A nanobody against a lipocalin-like protein

The target is a bacterial lipocalin-like domain-containing protein: MKNLLSMLLVFSFLCTIGCEDDEATTSDTVVGVWNMISITILSDGNTMNIDAGSDYSMVMTFNEDGTYSNQGVMDGESHSESGTWSTSGNTLTTIFDDEGETITDVWDYTLSGSSLSITITDTDEEGTFTITYNFTKG

The starting binder is a nanobody: EVQLVESGGGLVQTGGSLRLSCTASGSISRFFFMGWYRQVPGTQYELVAGIFRNGTTNYEDSVKGRFTISRDNAKNTLYLQMNSLKPEDTGMYYCAGFRLLDRKRSWGQGTQVTVSS

Folding the sequences together gives this model.
Amino acid sequence: MKNLLSMLLVFSFLCTIGCEDDEATTSDTVVGVWNMISITILSDGNTMNIDAGSDYSMVMTFNEDGTYSNQGVMDGESHSESGTWSTSGNTLTTIFDDEGETITDVWDYTLSGSSLSITITDTDEEGTFTITYNFTKG
Amino acid sequence: EVQLVESGGGLVQTGGSLRLSCTASGSISRFFFMGWYRQVPGTQYELVAGIFRNGTTNYEDSVKGRFTISRDNAKNTLYLQMNSLKPEDTGMYYCAGFRLLDRKRSWGQGTQVTVSS
């Protein structure tokens, strides 16, 4: 009669898995409130780092229901946006409306402990630029 | 939307000087980066000189020591002083500004610089 307790633990484990992780971005650690600590910009082999401060601040909130918000200051100008988010592999997609235009941003993201980095790369006629926002969990 | 208008181009002999101006319809203090780009027809745009919001500058190697970029936030104007001009400097010169907030680049219409022998 050594297996009765093992059966109960297996049942509890399965119920916990099924109850806890239903459809919200499963195993998703991007959910939460994130405070920006720095911005890294790479362009034409040049790197610029900007620490968060009065001209550059950002708080991103990712909710389990697939909504997000972003508030802060960029280039000395107050900024807020809200919309929806999703992840696929190492990719984070955000969708928001900006003055009647729907904007879809596709980020590469990295999670490590209480750190989140999101990176967007764009290419134009002058070459590639990369912007990384670095966050810590609030 | 910020509009950029370049002026100061023209025809000049080798060794001459020109000063390009780029006047904005709004505040340039919110551009993270502004730059002068040039294009010879049938070629890619190349960054000639750039200036960041914090005042840091960057120059293409072929213009270092001859060209100087500057900005006057009070006049909403970006400048390019071009000295010791060479025929290789001939091209259409464009002003551009980049806002980090929305990652949008604004372009001017261009001004022609022609350097004759």
């Amino acid at each position: 009669m050594k297996n009765l307790l093992s059966m109960l633990l297996v049942f509890s484990f399965l119920c916990t898995i099924g109850c806890e992780d239903d459809e919200a971005t499963t195993s998703d650690t991007v959910v939460g409130v994130w405070n920006m600590i720095s911005i890294t910009i790479l362009s034409d082999g040049n790197t610029m780092n900007i620490d968060a401060g009065s001209d550059y601040s950002m708080v991103m909130t990712f909710n389990e229901d697939g909504t997000y918000s972003n508030q802060g200051v960029m280039d000395g100008e107050s900024h807020s946006e809200s919309g929806t988010w999703s992840t696929s592999g190492n990719t984070l997609t955000t969708i928001f409306d900006d003055e009647g235009e729907t904007i879809t941003d596709v980020w590469d993201y990295t999670l490590s402990g209480s750190s989140l980095s999101i990176t967007i790369t764009d290419t134009d006629e002058e070459g590639t630029f990369t912007i990384t926002y670095n966050f810590t969990k609030g | 939307e910020v509009q950029l208008v370049e002026s100061g181009g023209g025809l000049v002999q080798t060794g001459g000087s020109l000063r390009l101006s780029c006047t904005a319809s709004g505040s340039i203090s919110r551009f993270f980066f502004m730059g002068w780009y040039r294009q010879v027809p049938g070629t890619q745009y190349e960054l000639v000189a750039g200036i960041f919001r914090n005042g840091t500058t960057n120059y293409e190697d072929s213009v270092k020591g001859r060209f100087t970029i500057s900005r006057d936030n009070a006049k909403n104007t970006l400048y390019l002083q071009m000295n010791s001009l060479k025929p290789e400097d001939t091209g259409m010169y464009y002003c551009a500004g980049f806002r980090l907030l929305d990652r949008k680049r604004s372009w001017g219409q261009g001004t022609q610089v022609t350097v004759s022998s």

The site lies mostly on the target's strands, where hydrophobic residues such as I41, M48, I50, M74, F129 and I131 sit among acidic ones, including D55, D75, E77, D105 and D124. The binder starts with F32 and L100 on the hydrophobic surface and arginines paired with acids. Numbering runs sequentially along each chain, without an antibody scheme.

Every structure and change in binding here is a computed prediction, with nothing measured. Each step mutates the incumbent, the best design so far.

I'm tempted to drop F32Y with L100Y from the panel. Would that mean missing a better binder? No, drop it; predicted binding falls sharply. In the incumbent, F32 in CDR1 rests on the target's I41, M48 and I50, while L100 in CDR3 lies against its I39, I41, Y56, M74 and I131. The variant has no reliable pose. Hydroxyl groups may be costly to bury here, though neither mutation is isolated.

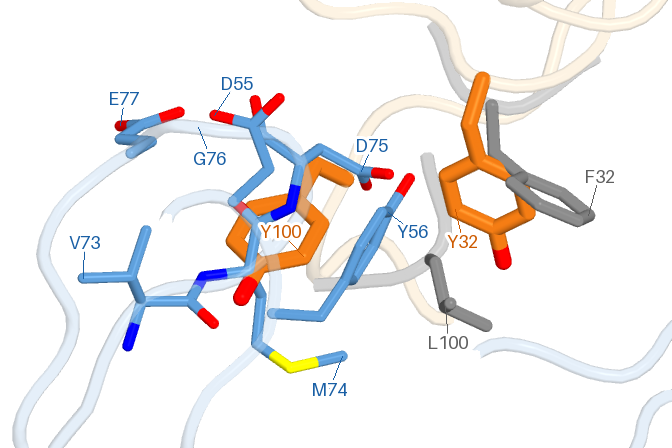
L100Y and F32Y, overlaid on the earlier pose near target Y56, M74 and D75, with old side chains gray, new ones orange and target residues blue. These views use one predicted model apiece and draw its polar contacts as dashes; the text counts only contacts that most of the models share.

True or false: R53V, F98K, L101R and R103Y together would boost affinity. False; predicted affinity goes down. The binder trades salt bridges to target D55 and D105 for V53 against I50 and Y103 against D122 and I131. Its K98 gives up target F129 to pair with D124, and R101 only grazes H79, where leucine also covered M74. The pose moves, and the lost hydrophobic packing may outweigh the new charge pair.

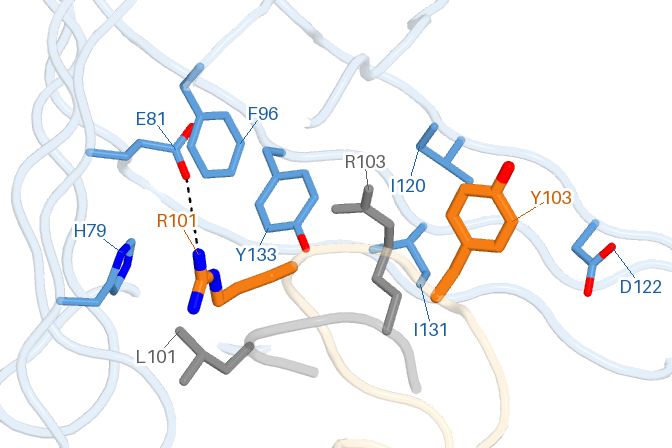
R103Y and L101R with target H79, I120, D122 and I131.

Is the combination of F32M, R53T, F98L and R99N an upgrade? No, a predicted downgrade. The binder shifts, with M32 moving onto target Y56 and M74, T53 hydrogen bonding to Y56 and D75, and L98 staying on F129. Its N99 finds no lasting partner, and the salt bridges to target D55 and E77 disappear. The new contacts apparently do not compensate.

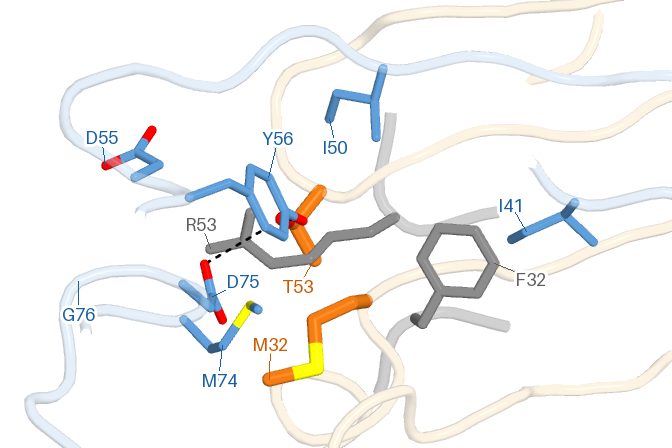
F32M and R53T with target I41, I50, D55, Y56 and D75.

Would the F52V, R53E, R99I, R103Y variant hurt the binder's grip? No, predicted binding holds about steady, so the incumbent stays. In a shifted pose, V52 in CDR2 reaches target I50 as well as M48, and Y103 keeps I120. Yet binder E53 sits near the like-charged target D55, I99 merely brushes D75, and the bridges to E77 and D105 go. Extra packing by binder F32 and F33 may offset this, but the contacts do not fully explain the tie.

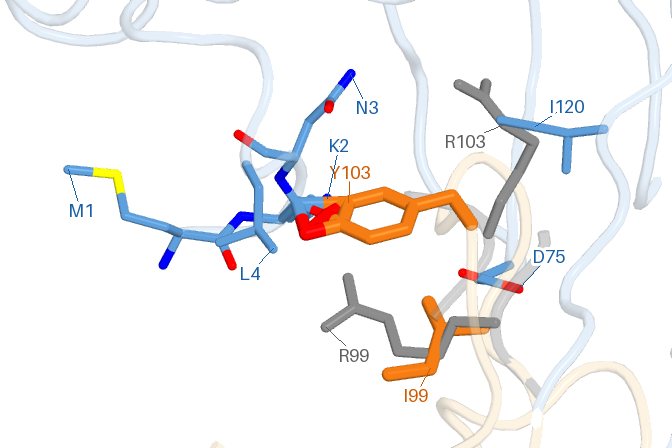
R103Y and R99I with target D75 and I120, the old binder overlaid on the new pose.

Suppose I leave out the variant with F32I, F52Y, N58A and R103H. Do I miss a better binder? No, it is predicted to bind far worse, and no dependable complex emerges. Binder N58 hardly met the target, but F32 and F52 shared target M48, and R103 paired with D105. Isoleucine lacks the broad ring at 32, and histidine lacks arginine's reach and steady charge; either could matter.

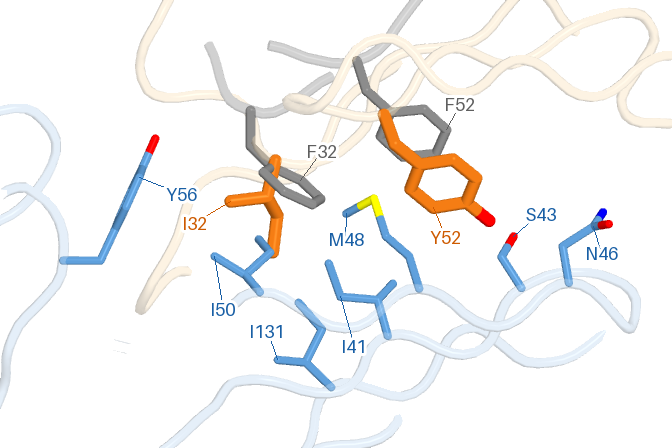
F32I and F52Y with target I41, M48 and I50.

True or false: R53A with K104Y would raise affinity. False; computed affinity declines. Binder position 104 makes no stable contact with either side chain. R53, in CDR2, lay against target D55 and D75 and formed a salt bridge with D55, whereas alanine only skims M48. Losing that contact with little in return is the likelier cause.

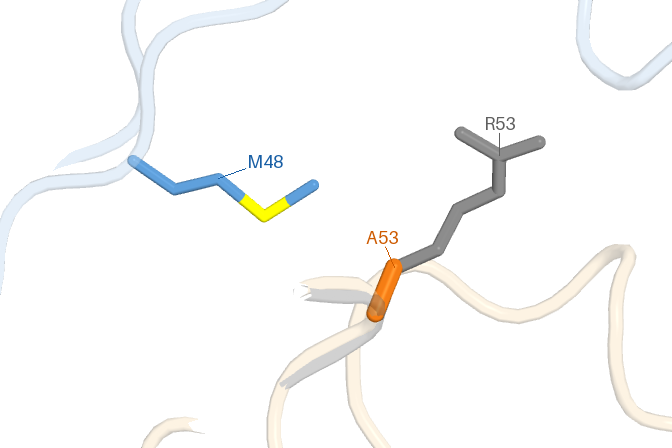
R53A with target M48, the old binder overlaid on the new pose.

Is F32Y with R103Y an upgrade? No, a large predicted downgrade, with no credible pose. Tyrosine cannot reproduce R103's salt bridge to target D105, but R103Y was part of an earlier tie. Suspicion therefore leans toward F32Y and its hydroxyl near the target's I41, M48 and I50.

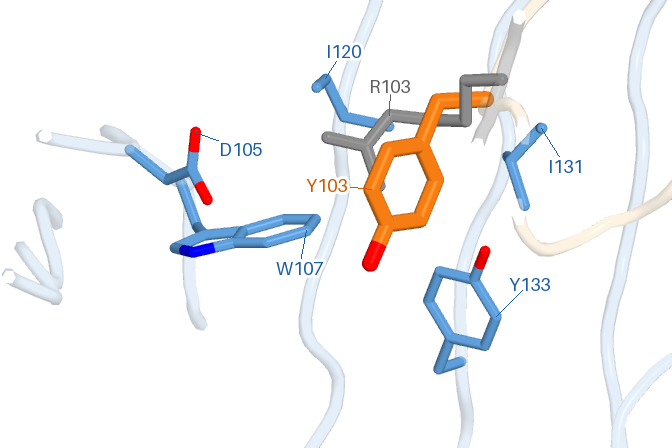
R103Y with target D105, W107, I120 and I131.

Would R53Y with L100F weaken the grip? No, binding is expected to stay about level, and neither mutation is kept. The pose adjusts, with Y53 replacing the salt bridge by packing against target I50, D55 and Y56. Binder F100 retains most of leucine's partners and its backbone hydrogen bond to target D75, loses I41 and reaches Y133. This patch seems able to accept a larger side chain that stays nonpolar.

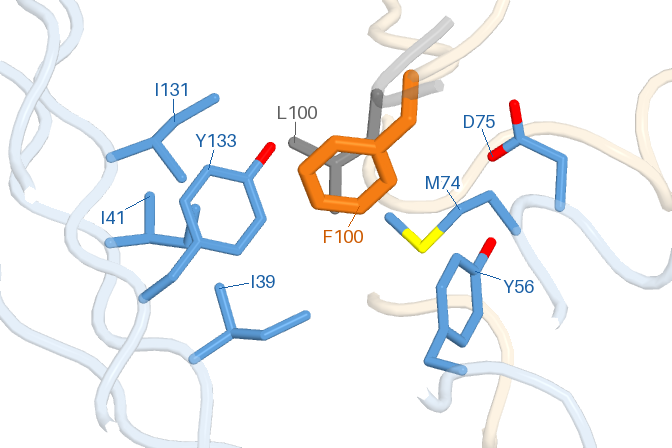
L100F with target I39, Y56, M74, I131 and Y133.

I'm inclined to skip F52Y, F98W, L100K and R103N as a set. Would I lose a better binder? No, predicted binding is far weaker. The variant cannot be placed with confidence, so only the old contacts offer clues. Lysine would bring charge to the hydrophobic patch under binder L100, and asparagine is too short to copy R103 at target D105. The changes facing target M48 and F129 cannot be judged separately.

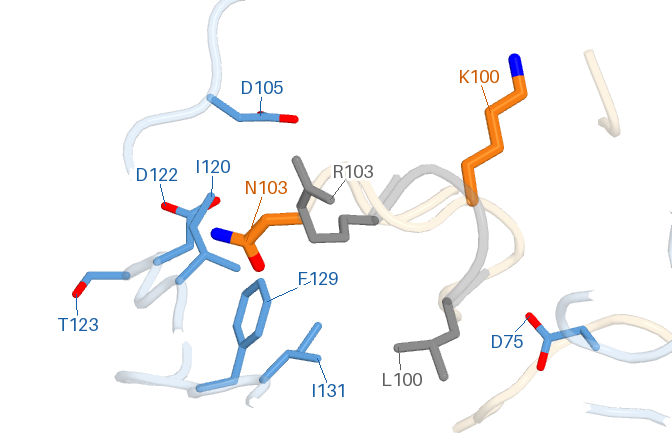
R103N and L100K, overlaid on the earlier pose with target D75, D105, I120 and I131.

True or false: F52R with R105I would improve affinity. False; modelled affinity drops. Binder R52 still lies on target M48, though it now puts a charge beside a nonpolar side chain. In CDR3, I105 gains target F129 but forfeits the salt bridge to D124, and binder L100 slips off target I131. Packing may be a poor substitute for that charge pair.

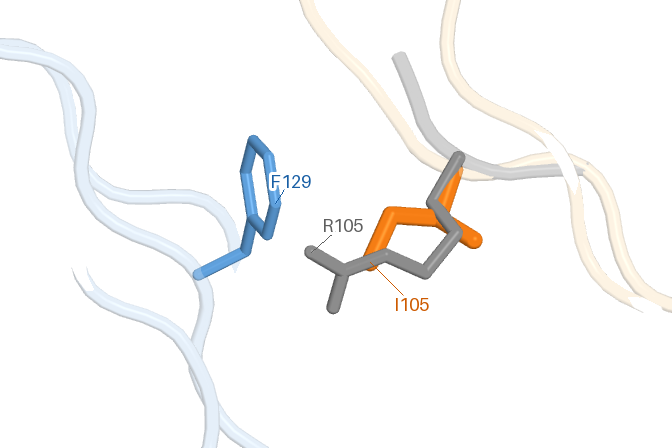
R105I with target F129, the old binder overlaid on the new pose.

Is the R53G, N54Q, L101A, R105G variant an upgrade? No, a steep predicted downgrade, without a trustworthy pose. The glycines remove the side chains that paired with target D55 and D124, alanine shortens the one covering M74 and H79, and glutamine lengthens one beside M48. Stripping so much away plausibly leaves too little to hold the binder in place.

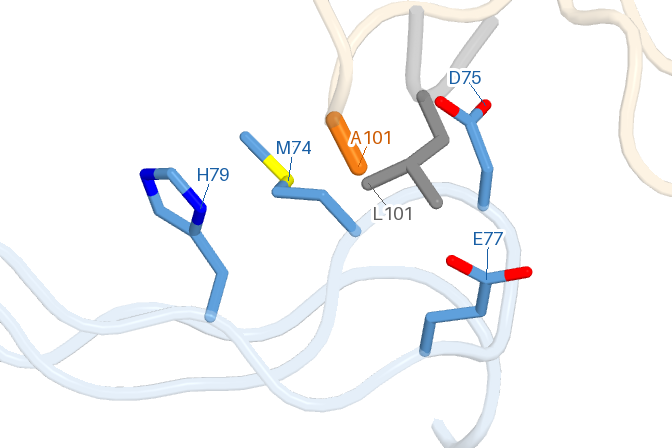
L101A with target M74, D75, E77 and H79.

Would R30K, F32V, N54K and L101I together hurt binding? Yes, the prediction is much weaker binding, and the pose is unresolved. Lysine at 30 keeps the charge that paired with target E77, while lysine at 54 adds one near M48. Valine shrinks the binder's contribution at 32, and isoleucine reshapes it at 101. Poorer hydrophobic fit is one possible explanation.

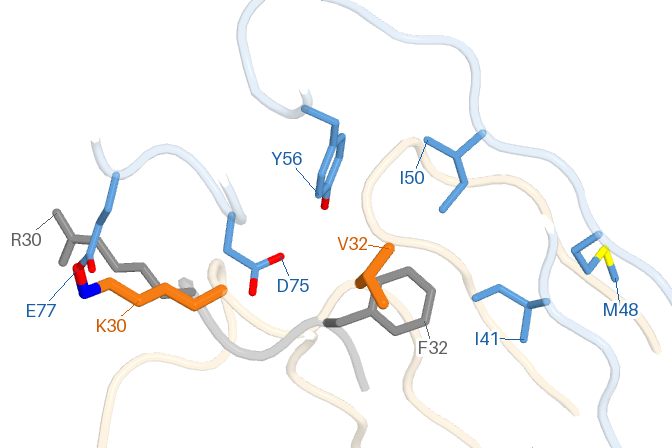
F32V and R30K with target I41, M48, I50 and E77.

I'm tempted to drop the variant with F52Y, F98L, R99S and L101F. Would that mean missing a better binder? Yes, keep it; it is predicted to bind better and becomes the incumbent, with all four mutations. Binder F101 keeps the backbone hydrogen bond to target D75 and spreads from M74 and H79 onto D75 and E77. S99 exchanges a salt bridge with target E77 for a hydrogen bond to D75, while Y52 and L98 stay on target M48 and F129. Binder Y37 gains target D44, and R103 gains target W107. The broader ring at 101 may help, but the credit belongs to the set.

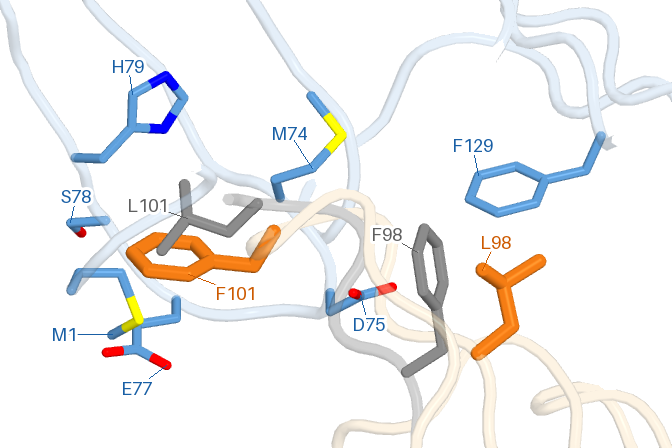
L101F and F98L with target M74, D75, E77, H79 and F129.

True or false: L100K, F101H, D102H and R105F together would boost affinity. False; predicted affinity plunges, and no convincing pose remains. Binder D102 had no regular partner, but L100 and F101 both covered target M74, and R105 paired with target D44 and D124. Making the hydrophobic pair polar while removing that positive charge probably mismatches both surfaces.

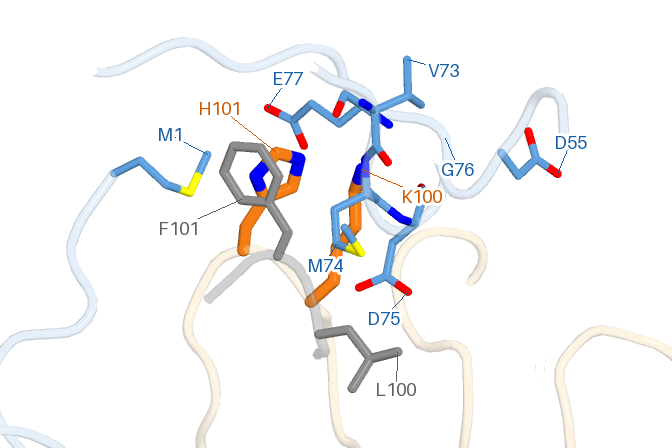
L100K and F101H, overlaid on the earlier pose with target M74, D75 and E77.

Is the combination of F33H, Y52L, R53L and F101S an upgrade? No, more of a predicted sidegrade, and the incumbent stands. As the pose shifts, binder L52 and L53 settle on target M48, which F32 leaves, and H33 just grazes S43 and D44. Binder S101 loses the ring's wide coverage but hydrogen bonds to target D75 through both side chain and backbone. A small polar residue there can apparently make up some ground.

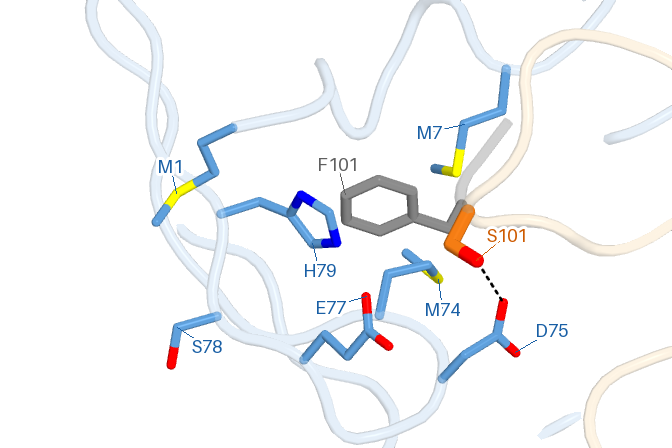
F101S with target M74, D75, E77 and H79.

Would R103L with R105W hurt the grip? Yes, binding is predicted to weaken greatly, with no reliable placement. These CDR3 arginines paired with target D105, D44 and D124 while also lying against hydrophobic residues such as I120 and F129. Leucine and tryptophan could supply packing but no charge, which likely leaves those acids without partners.

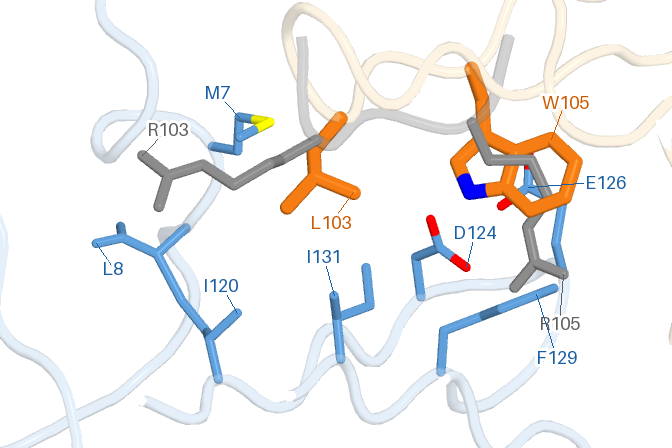
R103L and R105W with target I120, D124, F129 and I131.

Should I drop N54D with N58E, or would I miss a better binder? Keep it; predicted binding improves, and both mutations join the incumbent. Neither new CDR2 acid holds a contact with the target, and of the old asparagines only N58 brushed its N46. Elsewhere, binder F32 gains target Y56 and F33 gains M48, while Y37 loses D44. The effect may be indirect, as the contacts do not explain it.

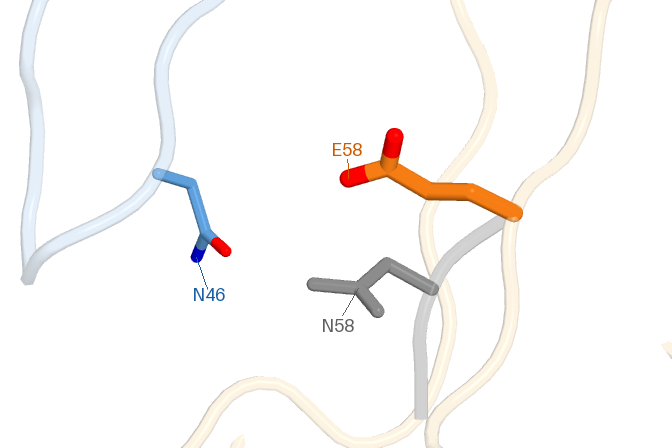
N58E with target N46.

The best design overall carries F52Y, N54D, N58E, F98L, R99S and L101F: EVQLVESGGGLVQTGGSLRLSCTASGSISRFFFMGWYRQVPGTQYELVAGIYRDGTTEYEDSVKGRFTISRDNAKNTLYLQMNSLKPEDTGMYYCAGLSLFDRKRSWGQGTQVTVSS

It is predicted to bind far better than the start, though its modelled interface is only moderately certain.

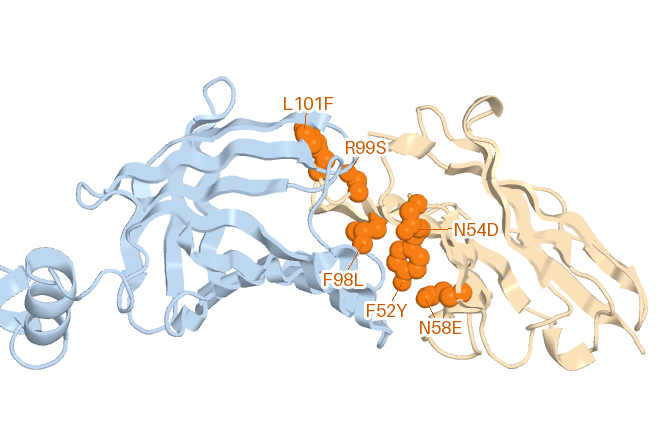
The final complex, with the target pale blue, the binder pale orange and side chains that differ from the start as orange spheres.

What does this target want from a binder? The predictions favor a hydrophobic center: phenylalanine at binder position 32 against target I41, M48 and I50, and leucine or phenylalanine at 100 against Y56, M74 and I131. Beside it they favor the combination of Y52 on target M48, L98 on F129, S99 bonding to D75 and F101 across M74 and H79, with the binder's backbone also holding D75.

Around that center they favor arginines at binder positions 30, 53, 103 and 105, facing target E77, D55, D105 and the D44 and D124 pair, although some designs tie without the arginine at 53 or 103. Acids at binder 54 and 58 are favored together, for unclear reasons. The predictions discourage replacing F32 or R105, putting tyrosine or lysine at 100, and cutting 53 down to alanine or glycine. Since every step combines mutations, each single-position preference remains an inference.